Interviewer: The target is a polyketide cyclase from Actinomycetes.

Target sequence: MEFNATATATAPVTPCWTALTDVADWPNWTASITSVTPLDTPEVAVGNRFRVVQPGLPALVWTVTEVAEGESFVWETRAPGARTVGWHRLTPVPDGVRIDVGVTQTGALGTLVAALMRGRTRRYLTLEAAGLKAAGESR

Starting minibinder: NDDAAAGDQPPARLEWERQLAELSAALQAALASARSTADLIALSKEKVERTRKKYGMDFDPDFDYRQFVQDFFGPEQLEELWRRNGLSPSQ

Co-folded model of the target and the binder:
């Protein structure tokens, strides 16, 4: 099951990408994130892990699985019977940058979490997209 | 997440996963006994609300149980429910 949110920043790609990949700073621009703590090195690089705390959710460890510099990154969190993929994409447009963020939830427990948390997941993604837009535009 | 960082994940996370697995099993039992979509929605609501109350889980205040049933079971399981009870998709 997939959820997403979009926003358009009136800003160049680079400040948006810098804000997006400085994941430890996310609590300063989105209320959907309480903390992000690097468990390896702090950069968004394939194999690096981050402990992410969000309101109303247990702490989860996310592992970066894909990075396209200046363009997108993907991370995932796994539990028995559950896989959540979080994806983030920046697309240049004539008036700035389109921001697309989303999650894909799979497995029996992943589907249950998705169904239980539909409203919260959509709100958190909306806050993330809007916060990244504001962060990119302020730089 | 079975490779949790530093091996210091609190028992509360493991308990949260156990609670969700318990609810999943109860919902599958509800599907097996339901005689209509409306019956499944009512049974599912009972299971989710009992779990919420028992464990203090916080869900959205505008929770839509019809949408929840569609999301969790999906079209294949709902089609089987309708088929075995001689129903159309809206019954």

Every structure and every effect on binding discussed here is computed, not measured.

The first trial is E17F. I claim this variant is predicted to bind better than the start. Agree or disagree?

Designer: Agree, it is predicted to bind better. Glu17, in the binder's second helix, touches only the target's Ala79. Phenylalanine keeps that contact and also reaches target Leu60, Ala82 and Leu109, a nonpolar patch that probably suits a ring better than a carboxylate. This variant becomes the template, the best design so far, on which the next edit is made.

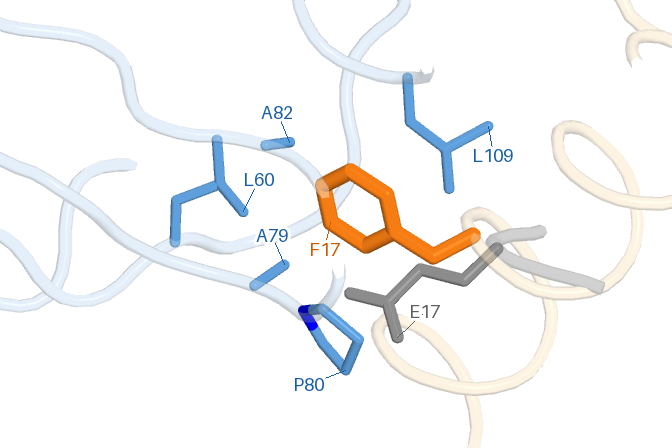
E17F, with the old side chain in gray, the new one in orange, and target Leu60, Ala79, Pro80, Ala82 and Leu109 in blue. These views use one predicted model apiece and draw its polar contacts as dashes; a bond that most other predictions lack is treated as absent in the text.

Interviewer: Say whether F63E together with E76A raises predicted binding.

Designer: It does. The binder's loop residue Phe63 rests against target Leu116, whereas glutamate finds no lasting partner. Nearby, binder Asp60 gains a backbone-to-backbone hydrogen bond with that leucine. Position 76, in the fifth helix, has no stable target contact before or after. The new bond may help, but neither edit can be credited alone. Both enter the template.

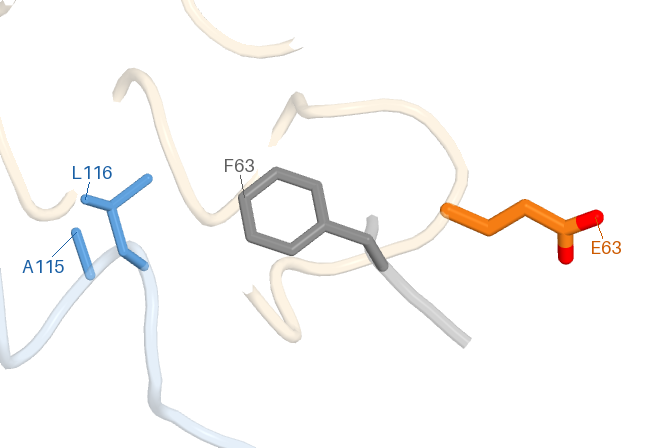
F63E beside target Ala115 and Leu116.

Interviewer: Is predicted binding preserved, improved or reduced following E63I?

Designer: Improved. Isoleucine restores the contact with target Leu116 that glutamate lacks. That nonpolar packing seems to outweigh the losses elsewhere: binder Phe59 leaves target Met117, and binder Asp60 loses its salt bridge to target Arg123. Ile63 is carried forward.

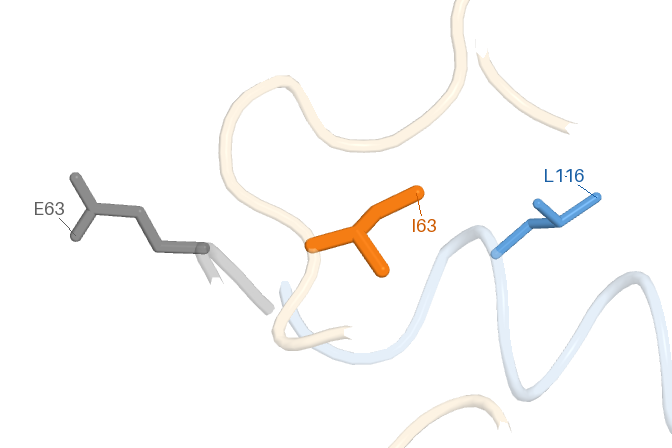
E63I beside target Leu116.

Interviewer: Predict the effect of D71L on complex formation.

Designer: Complex formation is predicted to be disfavoured. Asp71, in the binder's fourth helix, lies against target Met1 and Ala115 and forms a salt bridge with Arg118. Leucine touches Met1 and Arg118 but cannot pair with the arginine's charge, which is the likely cost. A new hydrogen bond from binder Gln67 to that arginine apparently doesn't compensate. The template keeps Asp71.

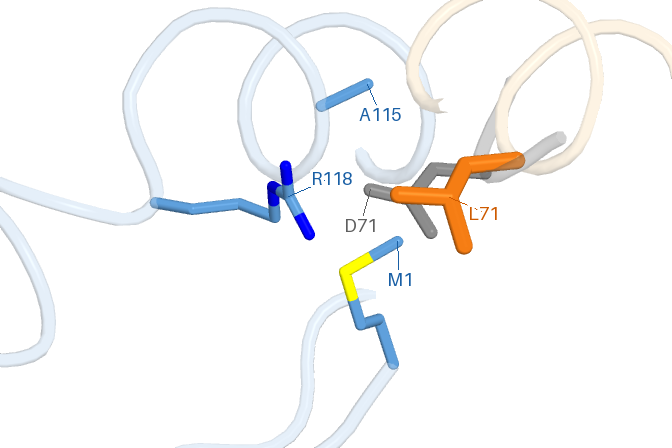
D71L with target Met1, Ala115 and Arg118.

Interviewer: Suppose W16F is introduced. What happens to binding?

Designer: Little change is predicted. Trp16, in the binder's second helix, covers target Leu57, Pro58 and Val113. Phenylalanine keeps Pro58 and picks up Met117. Meanwhile binder Arg13 meets target Ala79, and binder Ala21 parts from target Leu109. The gains and losses may cancel, and Trp16 stays.

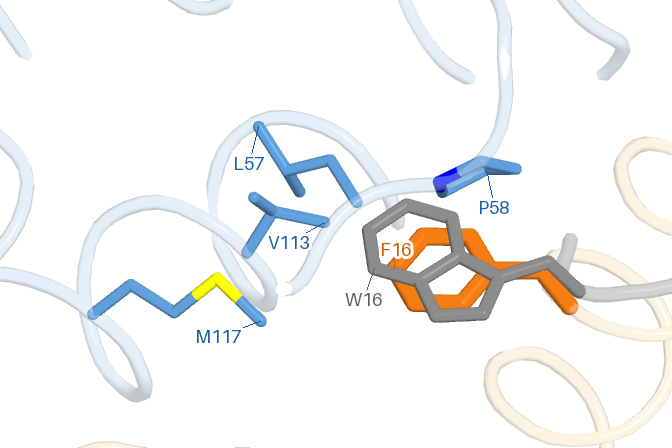
W16F among target Leu57, Pro58, Val113 and Met117.

Interviewer: Does the A12S variant retain, exceed or fall short of the template's predicted binding?

Designer: It retains it. Ala12, in the binder's second helix, only grazes target Pro58, and serine makes no persistent contact, so there seems little to lose. The edit isn't kept.

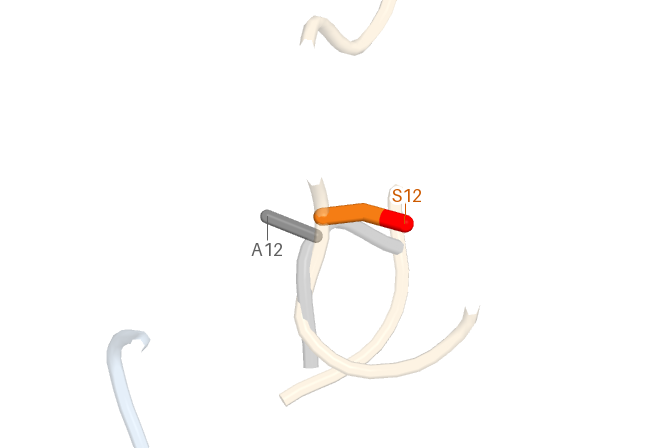
A12S, with no target residue near enough to draw.

Interviewer: I claim the L27Y variant is predicted to bind better than the template. Agree or disagree?

Designer: Disagree; it is predicted to bind far worse. Leu27, in the binder's second helix, just brushes target Leu112. Tyrosine presses against it, and binder Gln9 gains hydrogen bonds to target Thr77 and the Val61 backbone, but binder Leu23 loses target Leu116. The bulky ring may disturb the neighbouring packing, though the contacts don't explain so large a drop. Leu27 stays.

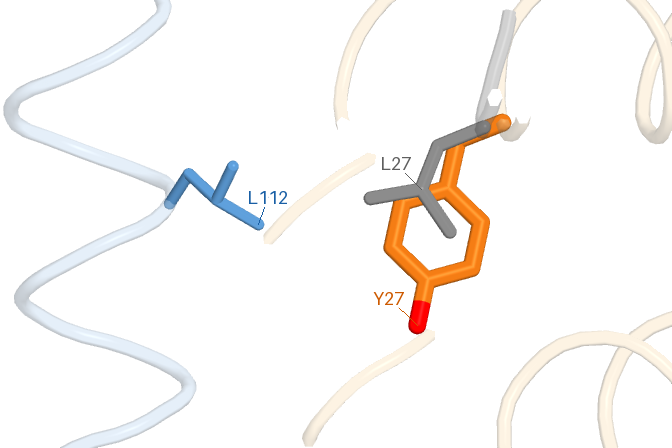
L27Y beside target Leu112.

Interviewer: Say whether V48I raises predicted binding.

Designer: It doesn't; predicted binding is flat. From the binder's third helix, either branched side chain reaches target Leu116. Binder Arg13 gains target Ala79, while binder Leu23 and Asp71 lose target Leu116 and Ala115 respectively. The extra carbon brings no evident benefit, so Val48 remains.

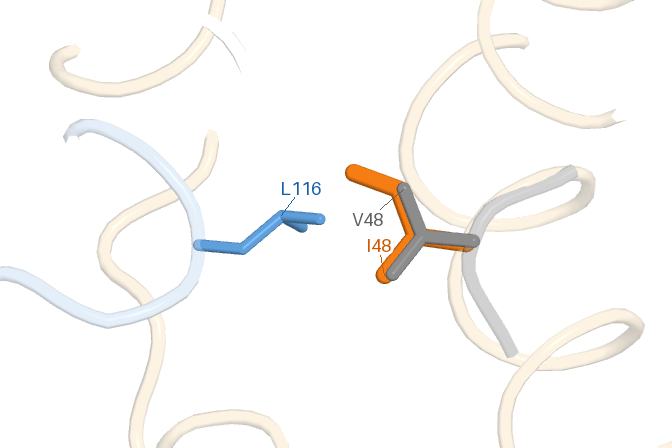
V48I beside target Leu116.

Interviewer: Following L14W, is modelled binding preserved, improved or reduced?

Designer: Preserved. Leu14, in the binder's second helix, has no regular partner on the target, while tryptophan lies against target Ala79 and Pro80. Added contact need not improve a design, and the template is unchanged.

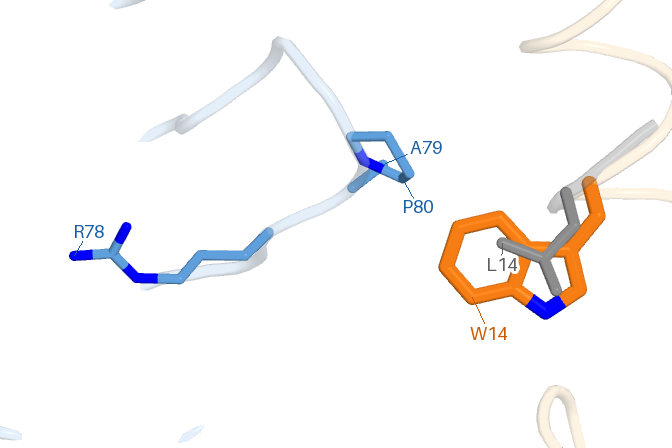
L14W with target Arg78, Ala79 and Pro80.

Interviewer: What does D71Y do to complex formation?

Designer: It is predicted to disfavour it. Tyrosine touches target Met1 and Arg118 and hydrogen-bonds to the arginine, but the salt bridge and the Ala115 contact go. The binder also shifts, its Leu23 leaving target Leu116 and its Gln67 leaving Arg118. Since leucine and tyrosine both fare worse here, the negative charge probably matters. Asp71 stays.

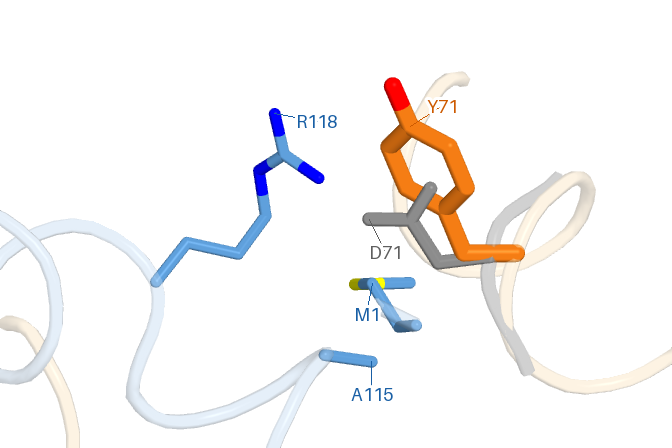
D71Y with target Met1, Ala115 and Arg118.

Interviewer: Suppose the binder carries N1D. What would you expect of its binding?

Designer: I'd expect little change at all. Neither asparagine nor aspartate holds on to the target from the binder's N-terminal tip, so the added charge has no steady partner. The template keeps Asn1.

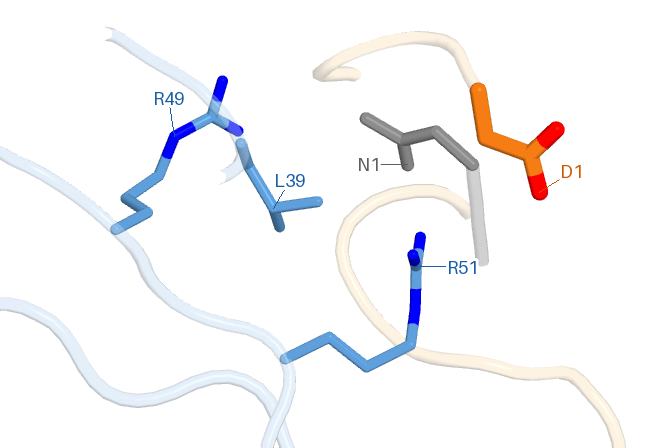
N1D with target Leu39, Arg49 and Arg51.

Interviewer: Does I63F retain, exceed or fall short of the template's computed binding?

Designer: It falls short. Both side chains reach target Leu116 from the binder's loop. With phenylalanine, binder Phe59 regains target Met117, but binder Asp60 loses its backbone hydrogen bond to Leu116. Binder Phe17 and Asp58 also lose target Ala82 and Gly56 respectively. That backbone bond appears with glutamate or isoleucine at 63, so isoleucine may do best by supplying nonpolar contact while letting the loop settle. Ile63 stays.

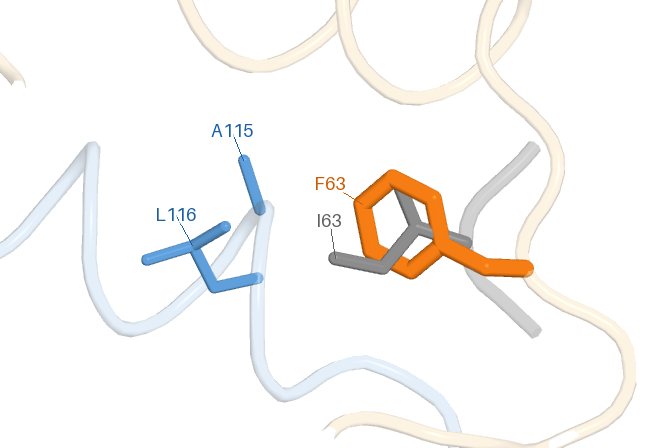
I63F beside target Ala115 and Leu116.

Interviewer: My claim is that D2S gives a better predicted binder. Agree or disagree?

Designer: Disagree; the prediction is about equal. Position 2, in the binder's first helix, makes no sustained contact as aspartate or serine, so its charge seems dispensable. The edit isn't carried forward.

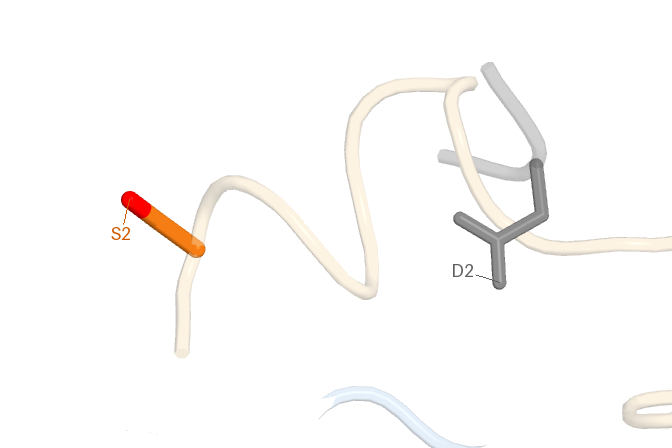
D2S, with the old binder laid onto the new pose and no target residue close enough to draw.

Interviewer: Say whether L20H with D71P raises predicted binding.

Designer: It doesn't; it lowers it sharply. In the template, Leu20 of the second helix sits against target Leu112, and Asp71 pairs with target Arg118. The variant can't be placed reliably on the target, so its contacts are unknown. Histidine brings polarity to a nonpolar spot, and proline removes a charge and may distort the fourth helix. Either or both could be responsible, and neither is kept.

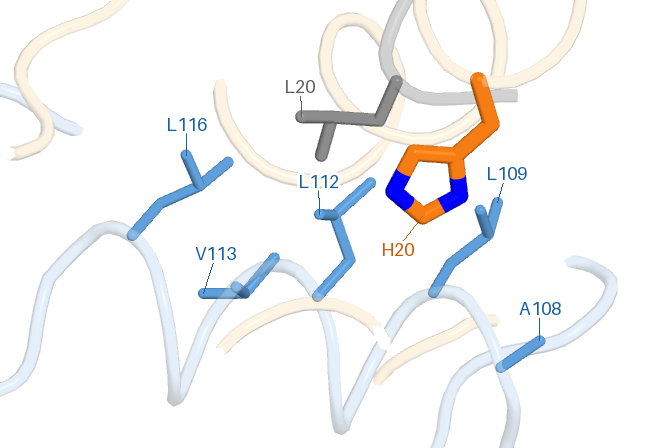
L20H, with the variant laid onto the earlier design's pose, near target Leu109, Leu112, Val113 and Leu116.

Interviewer: Is predicted binding preserved, improved or reduced with W16F and F72V together?

Designer: Preserved. Binder Phe16 again meets target Pro58 and Met117. Phe72, in the binder's fourth helix, lies on target Thr111 and Leu112, which valine only skims. Binder Leu20, Ala21 and Gln67 lose contacts too, while Arg13 gains target Ala79. As W16F alone is about neutral, valine seems tolerated in this pairing, though the thinner packing doesn't explain why. The template stands.

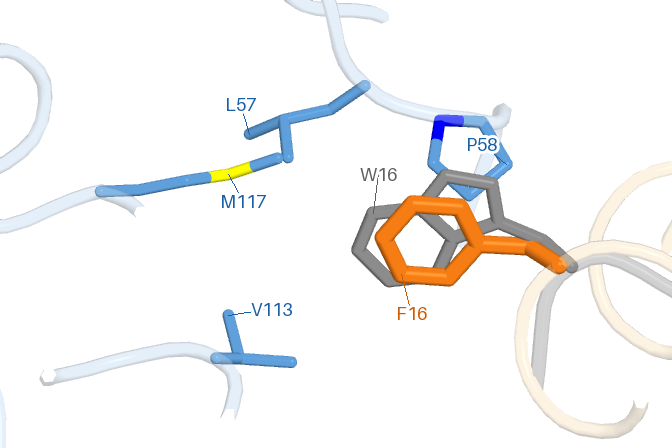
W16F with target Leu57, Pro58, Val113 and Met117.

Interviewer: Predict the outcome of L14Q for complex formation.

Designer: It is predicted to leave complex formation unaffected. Glutamine, like leucine, makes no lasting target contact, and binder Phe17 loses target Ala82 at no apparent cost. Leucine, tryptophan and glutamine all fare alike, so position 14 looks permissive. Leu14 remains.

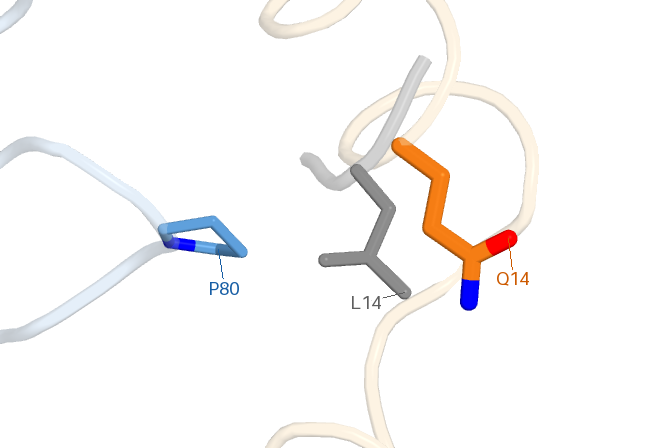
L14Q near target Pro80.

Interviewer: Suppose L23Y and D58A are introduced. What happens to binding?

Designer: It is predicted to weaken greatly. Leu23, in the binder's second helix, spans target Leu112 and Leu116, while tyrosine keeps only Leu116. In the binder's loop, Ala58 still touches target Gly56 and keeps the backbone hydrogen bond to Arg120, but loses aspartate's salt bridge to it. Nearby packing rearranges, with binder Leu20 gaining target Leu109 and Val113 as binder Ala21 loses Leu109. Crowding and lost charge are both plausible causes, and this trial can't separate them. Neither edit is kept.

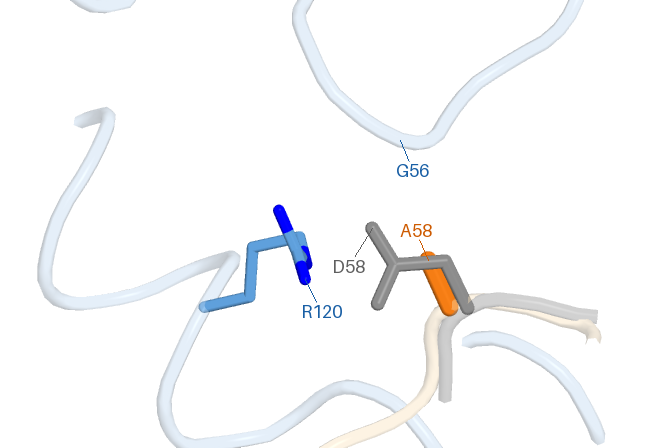
D58A with target Gly56 and Arg120.

Interviewer: Does D3K with F72G retain, exceed or fall short of the template's predicted binding?

Designer: It falls short. Asp3, in the binder's first helix, forms a salt bridge with target Arg49, whereas lysine merely lies against that like-charged residue. Gly72 hardly reaches target Thr111 and Ala115, and may loosen its helix. The binder shifts, and its Leu20 leaves target Leu112. The loss can't be assigned to either edit, and both are dropped.

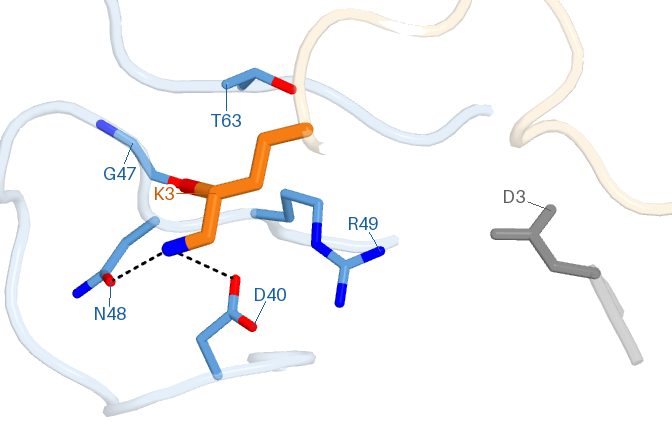
D3K, with the old binder laid onto the new pose, near target Asp40, Gly47, Asn48, Arg49 and Thr63.

Interviewer: Which design comes out best overall?

Designer: The template carrying E17F, F63I and E76A relative to the start. It is predicted to bind far better than the starting design, and its interface is modelled with confidence.

Final sequence: NDDAAAGDQPPARLEWFRQLAELSAALQAALASARSTADLIALSKEKVERTRKKYGMDFDPDIDYRQFVQDFFGPAQLEELWRRNGLSPSQ

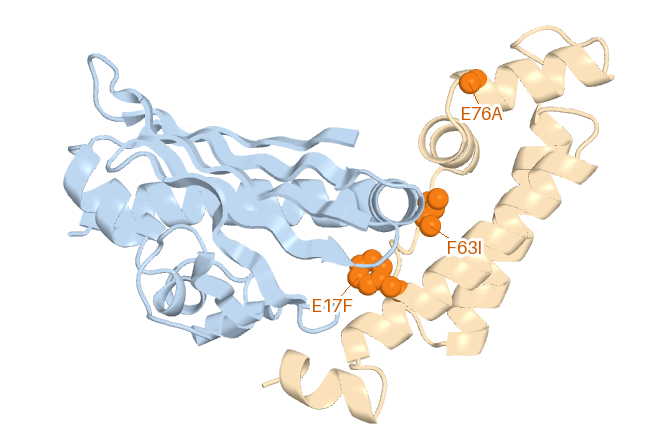
The whole final complex, with the target pale blue, the binder pale orange and the side chains that differ from the start as orange spheres.

Interviewer: What does this target want from a binder?

Designer: The predictions favour nonpolar cover for the target's helical face around Leu109, Leu112 and Leu116, supplied by binder Leu20, Ala21, Leu23, Val48, Phe59, Phe68 and Phe72. The gains traceable to single edits come from phenylalanine at 17, against the patch around target Ala79, and isoleucine at 63, which outperforms both glutamate and phenylalanine. Either tryptophan or phenylalanine serves at 16.

Around that core, they favour acidic residues facing the target's arginines. The case is clearest for binder Asp71 with Arg118, while Asp58 with Arg120 and Asp3 with Arg49 are tested only in paired edits. Binder Asp60 ties the loop to the target's backbone through hydrogen bonds.

They argue against replacing Asp71 with an uncharged residue or putting tyrosine at 27 and, less certainly, against histidine at 20, tyrosine at 23 or glycine at 72. The edits tried at binder positions 1, 2, 12 and 14 make little predicted difference.